The target is a cyclase/dehydrase from an unclassified Streptococcus.

Target sequence: MKVKNEIIIKDRLEDVFEITNDVRNWPLLFKNYTKVEILEEDENSIKFRLFMNDGQKEISWISLRKTDRKKFSVEGERLDPVFPFDYMKLKWYYERVKEGTKLSWEQEFIPSKSLNPADQKRLIEHMLNSPQKELQYIKERYERIVKKEKDKD

Starting minibinder: GRSMKEKMERAYVLIQEKAEREGSASPEQEELMAAILEQFLQGQAFSREELREFLREVLSEEEIEDILS

The two are predicted to dock like this:
Amino acid sequence: MKVKNEIIIKDRLEDVFEITNDVRNWPLLFKNYTKVEILEEDENSIKFRLFMNDGQKEISWISLRKTDRKKFSVEGERLDPVFPFDYMKLKWYYERVKEGTKLSWEQEFIPSKSLNPADQKRLIEHMLNSPQKELQYIKERYERIVKKEKDKD
Amino acid sequence: GRSMKEKMERAYVLIQEKAEREGSASPEQEELMAAILEQFLQGQAFSREELREFLREVLSEEEIEDILS
Repeated sequence: MKVKNEIIIKDRLEDVFEITNDVRNWPLLFKNYTKVEILEEDENSIKFRLFMNDGQKEISWISLRKTDRKKFSVEGERLDPVFPFDYMKLKWYYERVKEGTKLSWEQEFIPSKSLNPADQKRLIEHMLNSPQKELQYIKERYERIVKKEKDKD
Repeated sequence: GRSMKEKMERAYVLIQEKAEREGSASPEQEELMAAILEQFLQGQAFSREELREFLREVLSEEEIEDILS
């Protein structure tokens, strides 16, 4: 199954790409990410552990991202844990538009076969609704905080 | 050891397997499976104590200790 979402961030392509693709910035840009641990990194690839919440409720997973700086695009996948999916792959695309930068997310997934049919439907419904809310949050954080700090001085 | 997400996944899978062998899920089994999925969707986990308490309704003590180990 493939889901596509997009948002327009009011800033230049190169800045939006560099700032939002840098996983070290994700605790600032995403609502629920609290920490990032870099496991391996080279020029165009990064393997990292992403943390959500804190204290007793803290959870994490490992992801891989591969960046194409000429196309302003990213391919990623969740490595461990993968549940509640059989697989979860993502692509990000950045395009210059009149109003700024269009950031598009494509998510390709299959629900885990271990899920009962009702829970497979719940997962699909969540994936149809959640990514657009996440993109909206990133836009607001970027434009209100990141862009303001970048334009200072 | 295993993370709480791994324990919750193992719990989900075991409950679903038991329901399939029985031909249907009980209301308690269905409710707990849905609650586990909701935790994953919200990027959250039950505490160890919360998961133990919930599993008592649907699993044996031996099965619970295996999941929580």

All structures and binding effects here are predictions from computer models, not measurements.

The first variant makes the swap E38D in the binder's second helix, where Glu38 has no steady contact with the target. If I had to sum up its predicted effect in a word, it'd be neutral. Asp38 forms a salt bridge with the target's Arg122, which also hydrogen bonds to the backbone of binder Ala34. Water may compete too well for these bonds to pay off. The starting design remains the baseline.

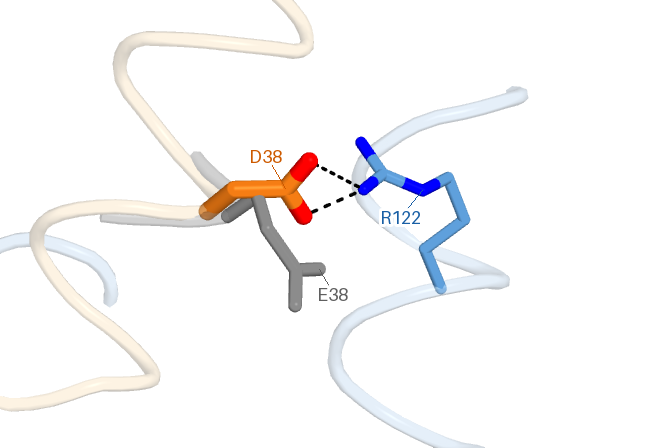
E38D beside the target's Arg122, with the old side chain in gray, the new one in orange and target residues in blue. Only one of the repeated predictions is pictured each time, with dashes for its possible hydrogen bonds; the text follows the consensus of the predictions, so the two can differ.

Next door, L37F replaces a leucine that rests against the target's Pro84 and Asp119. With this swap, binding would probably be badly compromised. Phe37 reaches further, to target Leu115, Arg122 and Leu123, but the binder's Phe40 loses hold of Pro84. The larger ring may be crowding its neighbor out.

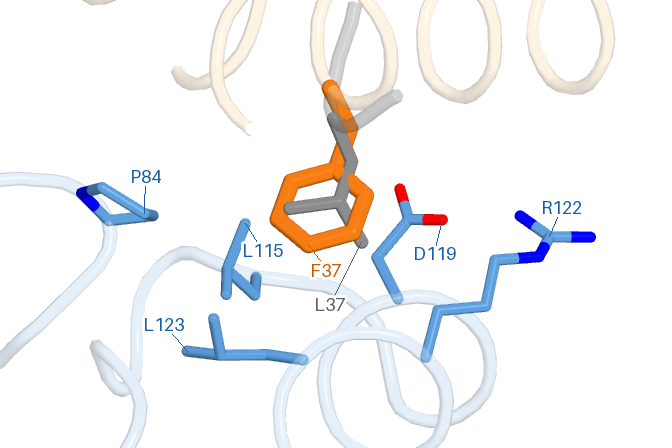
L37F among the target's Pro84, Leu115, Asp119, Arg122 and Leu123.

One turn along, L41Q changes a leucine lying against the target's His126. Modeling suggests that the binder loses affinity. Gln41 keeps that contact and adds hydrogen bonds to His126 and the backbone of target Arg122, but these apparently don't make up for leucine's nonpolar surface.

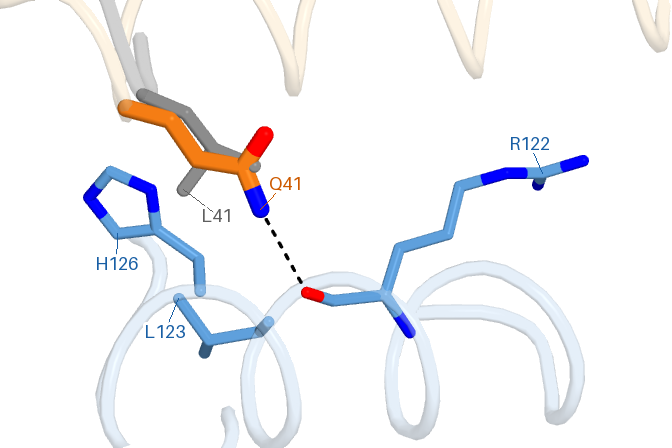
L41Q with the target's Arg122, Leu123 and His126.

Y12F and F46L come together. Tyr12, in the first helix, nestles against target Phe83, Leu115 and Asp119 and hydrogen bonds to Asn116 and Asp119, while Phe46, in a loop, has no lasting target contact. In a word, the forecast is worse, and by a lot. The model can't place this binder reliably. Losing the tyrosine hydroxyl is a plausible cause, though Leu46 could also unsettle the binder's fold.

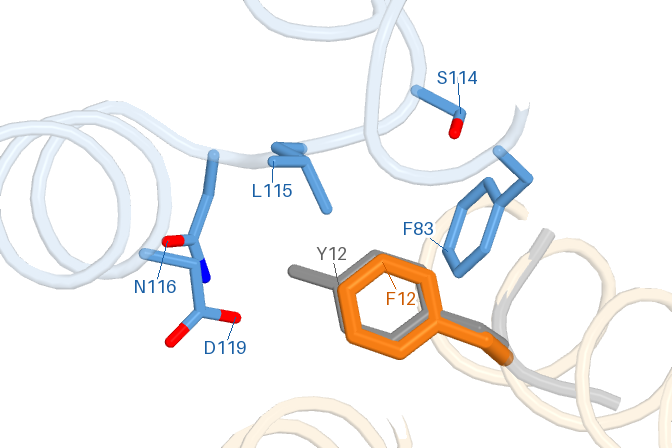
Y12F with the target's Phe83, Leu115, Asn116 and Asp119.

A45D alters a loop alanine that just brushes the target's Lys57 and Ile59. Binding would probably suffer severely. Asp45 sits against Ile59, and pressing a charge onto a hydrophobic side chain is likely to be costly.

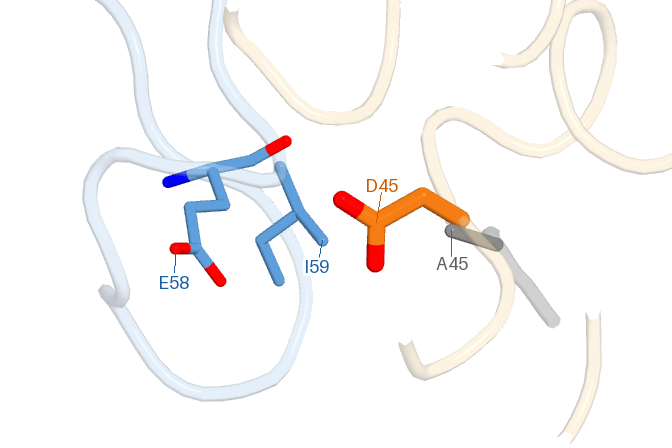
A45D beside the target's Glu58 and Ile59.

Back in the second helix, F40R replaces the ring that covers the target's Phe83 and Pro84. Modeling suggests a steep loss of affinity. Arg40 still touches Phe83 and hydrogen bonds to its backbone, but lets go of Pro84, and binder Gln16 parts from target Asn116. A flexible, charged chain seems a poor substitute on this nonpolar patch.

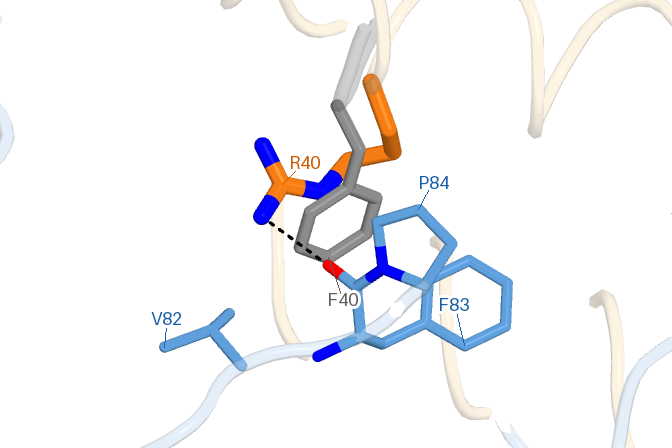
F40R with the target's Val82, Phe83 and Pro84.

L37R returns to the leucine over target Pro84 and Asp119. I'd sum up the prediction as far worse. No dependable bound arrangement emerges. Arginine could in principle pair with Asp119, but like phenylalanine it may simply be too large for the space.

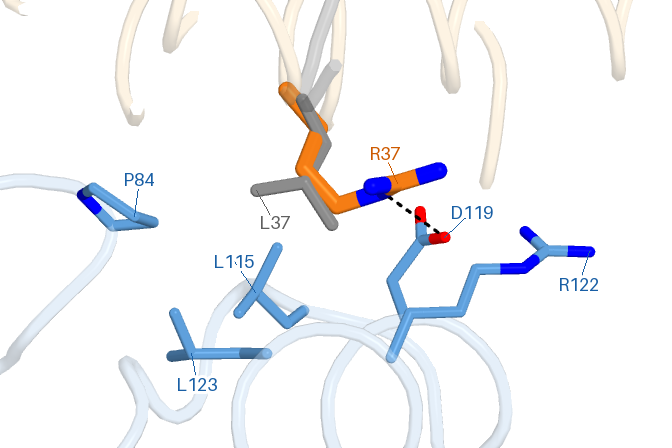
L37R among the target's Pro84, Leu115, Asp119, Arg122 and Leu123.

The next variant pairs E9A with F40M. Glu9, in the first helix, leans on target Phe83, and Phe40 covers both Phe83 and Pro84. With these swaps, binding would probably be much weaker. Both new residues still reach Phe83, and binder Leu41 picks up target Leu123, but Met40 misses Pro84 and binder Gln16 leaves Asn116. The same contacts vanished with Arg40, which casts suspicion on the missing ring without clearing Ala9.

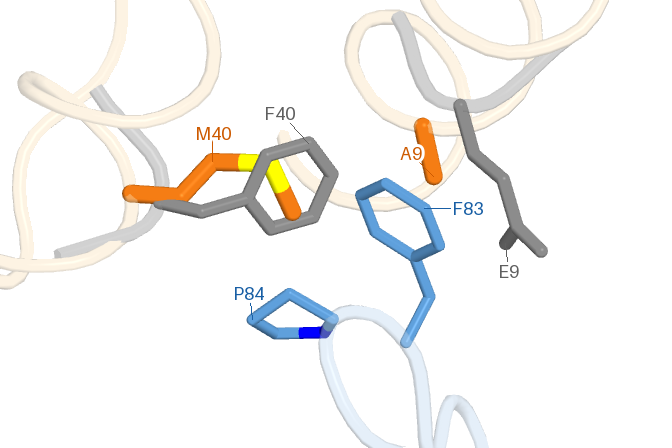
F40M and E9A with the target's Phe83 and Pro84.

Q39K changes a second-helix glutamine that makes no regular contact with the target. Modeling suggests that the binder gains affinity. Lys39 makes no regular contact either, so the contacts don't explain the gain, though a lysine might help steady this glutamate-rich binder. This variant becomes the baseline.

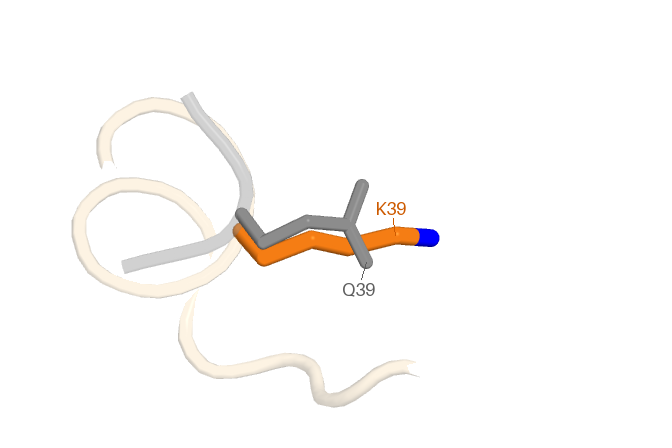
Q39K, with no target residue close enough to draw.

L41F and Q44R follow. Leu41 lies on the target's His126, and Gln44, in the loop, grazes target Asn53 and Ile59. My summary of the computed result is much worse. Phe41 spreads across target Arg122, Leu123 and His126, and Arg44 forms a salt bridge with target Asp54. These contacts look attractive and leave the loss unexplained, although either larger side chain could strain the fit.

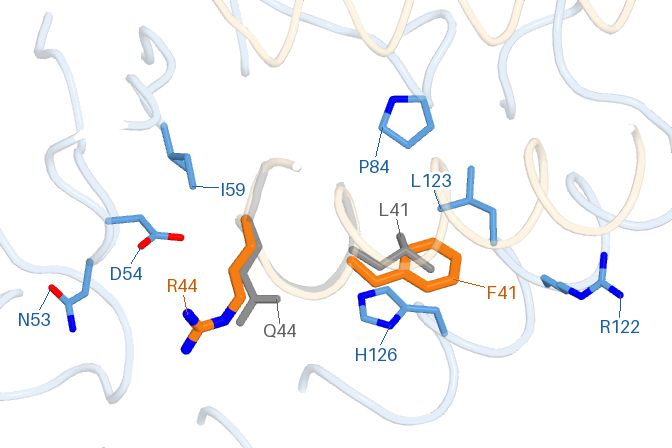
L41F and Q44R with the target's Asn53, Asp54, Arg122, Leu123 and His126.

A45Y revisits the loop alanine, which in this baseline sits snugly on target Ile59. Binding would probably be seriously impaired. Tyr45 rests on target Glu58 instead. Taken with A45D, this suggests that the position suits a small, nonpolar side chain.

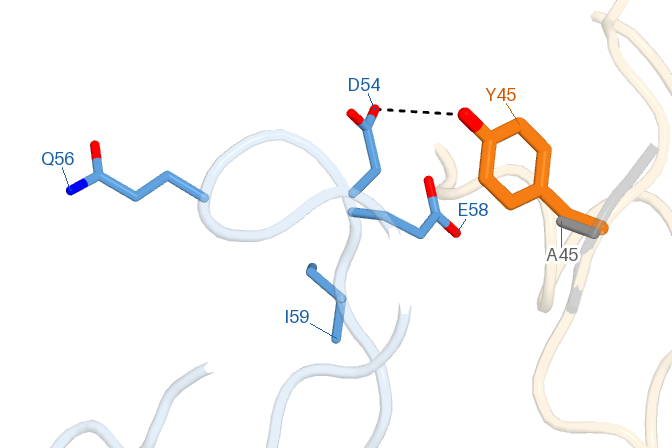
A45Y near the target's Asp54, Gln56, Glu58 and Ile59.

Y12A and M33H both act near the target's Asn116 and Asp119. Tyr12 hydrogen bonds to each and contacts Phe83 and Leu115, while Met33, in the second helix, only skims Asn116 and Asp119. Modeling points to a large drop in affinity, with no trustworthy placement of the binder. Alanine gives up both ring and hydroxyl, a likely reason, but His33 may contribute.

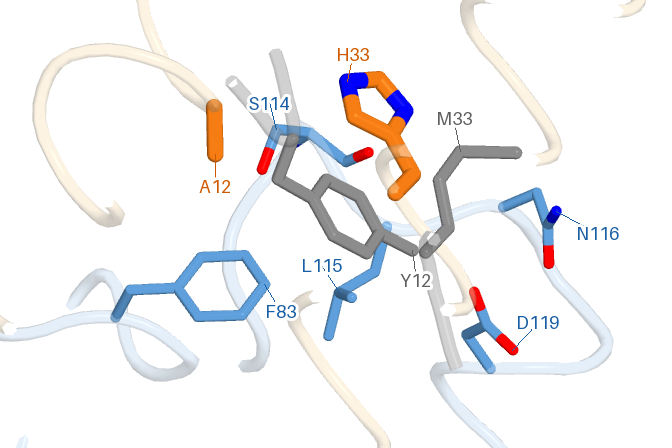
Y12A and M33H with the target's Phe83, Leu115, Asn116 and Asp119.

G43N and F46Y both sit in the binder's loop. Gly43 lightly touches target Met52, Asn53, Ile59 and Trp61, and Phe46 has no steady partner on the target. The one-word prediction is worse. Asn43 presses against Met52 and Trp61, and Tyr46 grazes target Lys57. The loop may need glycine's flexibility, or the added hydroxyl may be unwelcome.

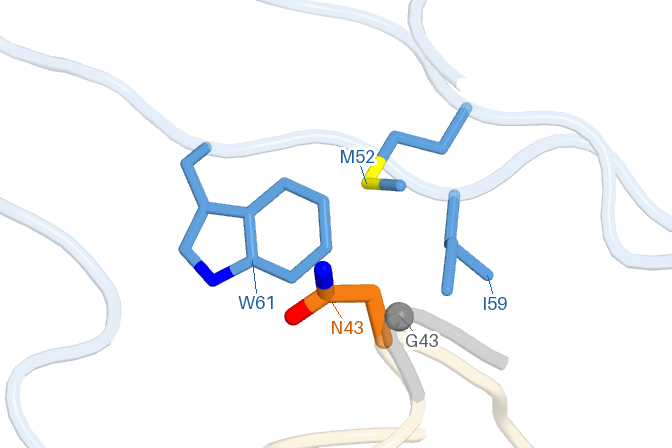
G43N with the target's Met52, Ile59 and Trp61.

E9A returns, now with F40I, again changing Glu9 on target Phe83 and Phe40 on Phe83 and Pro84. Binding would probably be heavily compromised. The model finds no convincing way to dock this variant. Isoleucine is hydrophobic, but its short, branched shape may not cover what a flat ring does. Ala9's share remains unknown.

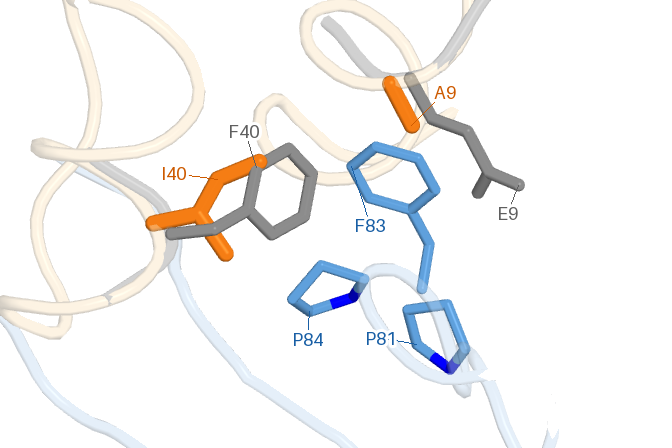
F40I and E9A with the target's Pro81, Phe83 and Pro84.

K5A and Q44G trim Lys5, which reaches from the first helix to target Ile59 and Pro81, and Gln44, which brushes Asn53 and Ile59. Modeling suggests that the binder roughly retains its affinity. Ala5 keeps Ile59, Gly44 skims target Asp54 and Ile59, and binder Ala45 slips off Ile59. Neither long side chain seems essential, unless their effects cancel. The baseline stays as it is.

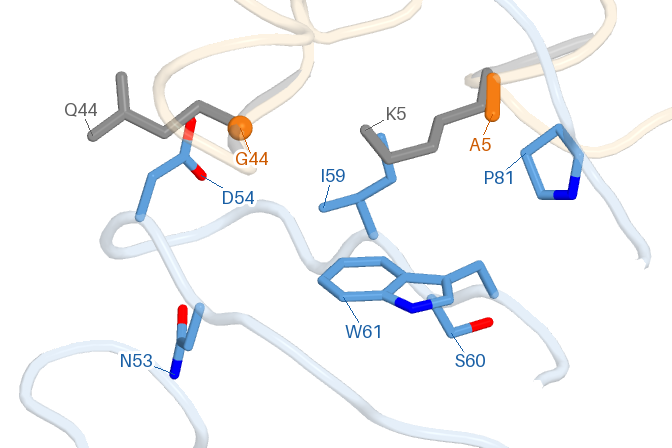
K5A and Q44G with the target's Asn53, Asp54, Ile59 and Pro81.

M33N and G43N each install an asparagine. Met33 only grazes target Asn116 and Asp119, and Gly43 makes glancing contact with Met52, Asn53, Ile59 and Trp61. I'd call the predicted result far worse, and no reliable complex emerges. Asn43 is already suspect, and asparagine at 33, a poor helix former, could weaken the second helix.

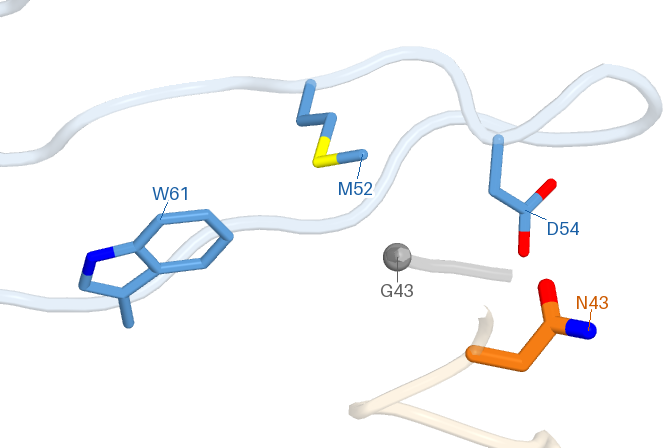
G43N near the target's Met52, Asp54 and Trp61.

E9W and M33F put aromatic rings in place of Glu9, against target Phe83, and Met33, at the fringe of Asn116 and Asp119. Binding would probably be greatly reduced. With no credible docked structure to inspect, crowding by either ring is only a guess.

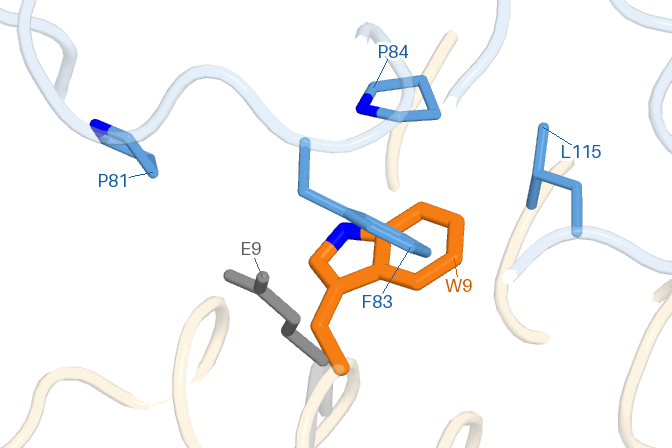
E9W, with the variant laid onto the earlier design's pose, near the target's Pro81, Phe83, Pro84 and Leu115.

K5Q and R21E both lie in the first helix. Lys5 contacts target Ile59 and Pro81, while Arg21 has no consistent target contact. Modeling suggests that the binder gains affinity. Gln5 keeps Ile59 and hydrogen bonds to the backbone of target Ser60. The binder's loop also settles in, with Gln44 against Asn53 and Lys57, and Ala45 against Lys57. Glu21 stays clear of the target. The new bond may help, as may removing a positive charge that started out near target Arg78, but the credit belongs to the pair. Both swaps join the baseline.

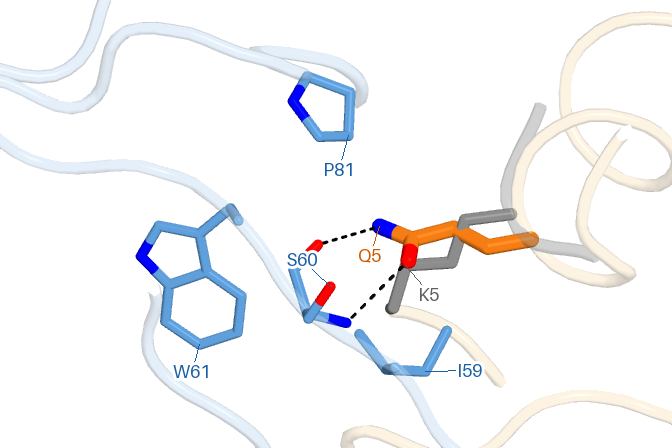
K5Q with the target's Ile59, Ser60, Trp61 and Pro81.

V13I is combined with L37F. Val13, in the first helix, just reaches target Ser114, and Leu37 now rests on Pro84, Leu115 and Asp119. Summed up, the prediction is much worse. Ile13 meets Ser114 more fully and Phe37 again extends to Arg122 and Leu123, but binder Gln44 loses Asn53 and Lys57, and Ala45 loses Ile59. Since L37F did similar harm alone, its bulk is the likelier cause.

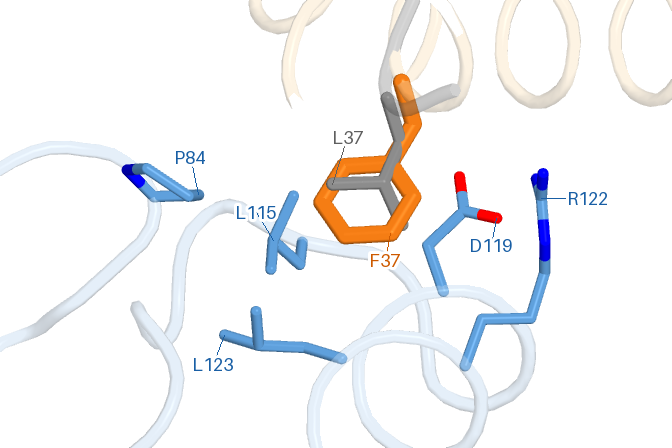
L37F with the target's Pro84, Leu115, Asp119, Arg122 and Leu123.

The best design therefore carries K5Q, R21E and Q39K. It is predicted to bind far better than the starting minibinder, and its interface is modeled with confidence.

Final sequence: GRSMQEKMERAYVLIQEKAEEEGSASPEQEELMAAILEKFLQGQAFSREELREFLREVLSEEEIEDILS

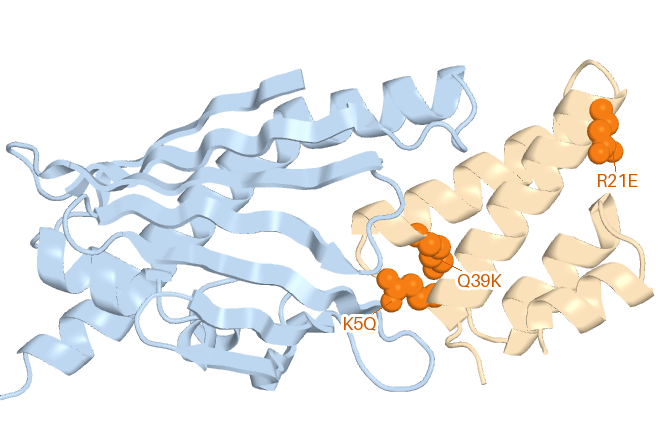
The final complex, with the target in pale blue, the binder in pale orange and side chains that differ from the start as orange spheres.

So what does this target want? The predictions favor a closely fitted cover for its Phe83, Pro84 and Leu115. That means phenylalanine at binder position 40, leucine at 37, and tyrosine at 12, which can also hydrogen bond to target Asn116 and Asp119. Binder Glu9 and Gln16 flank these contacts, and leucine is preferred at 41, against target His126. The evidence for Tyr12, Glu9, Met33 and Gly43 comes only from paired swaps, but it leans toward keeping them.

Along the target's stretch from Asn53 to Ser60, the predictions favor small residues and backbone hydrogen bonds. In the final model, binder Gly43 bonds through its backbone to Asn53, Ala45 to Lys57 and Arg48 to Gln56, while Gln5 rests on Ile59 and bonds to Ser60.

The models argue against bulk or charge at binder positions 37 and 45, against giving up the ring at 40, and against trading leucine at 41 for extra hydrogen bonds. More contacts or a new salt bridge need not improve predicted binding, and positions away from the interface, such as 39, deserve a look too.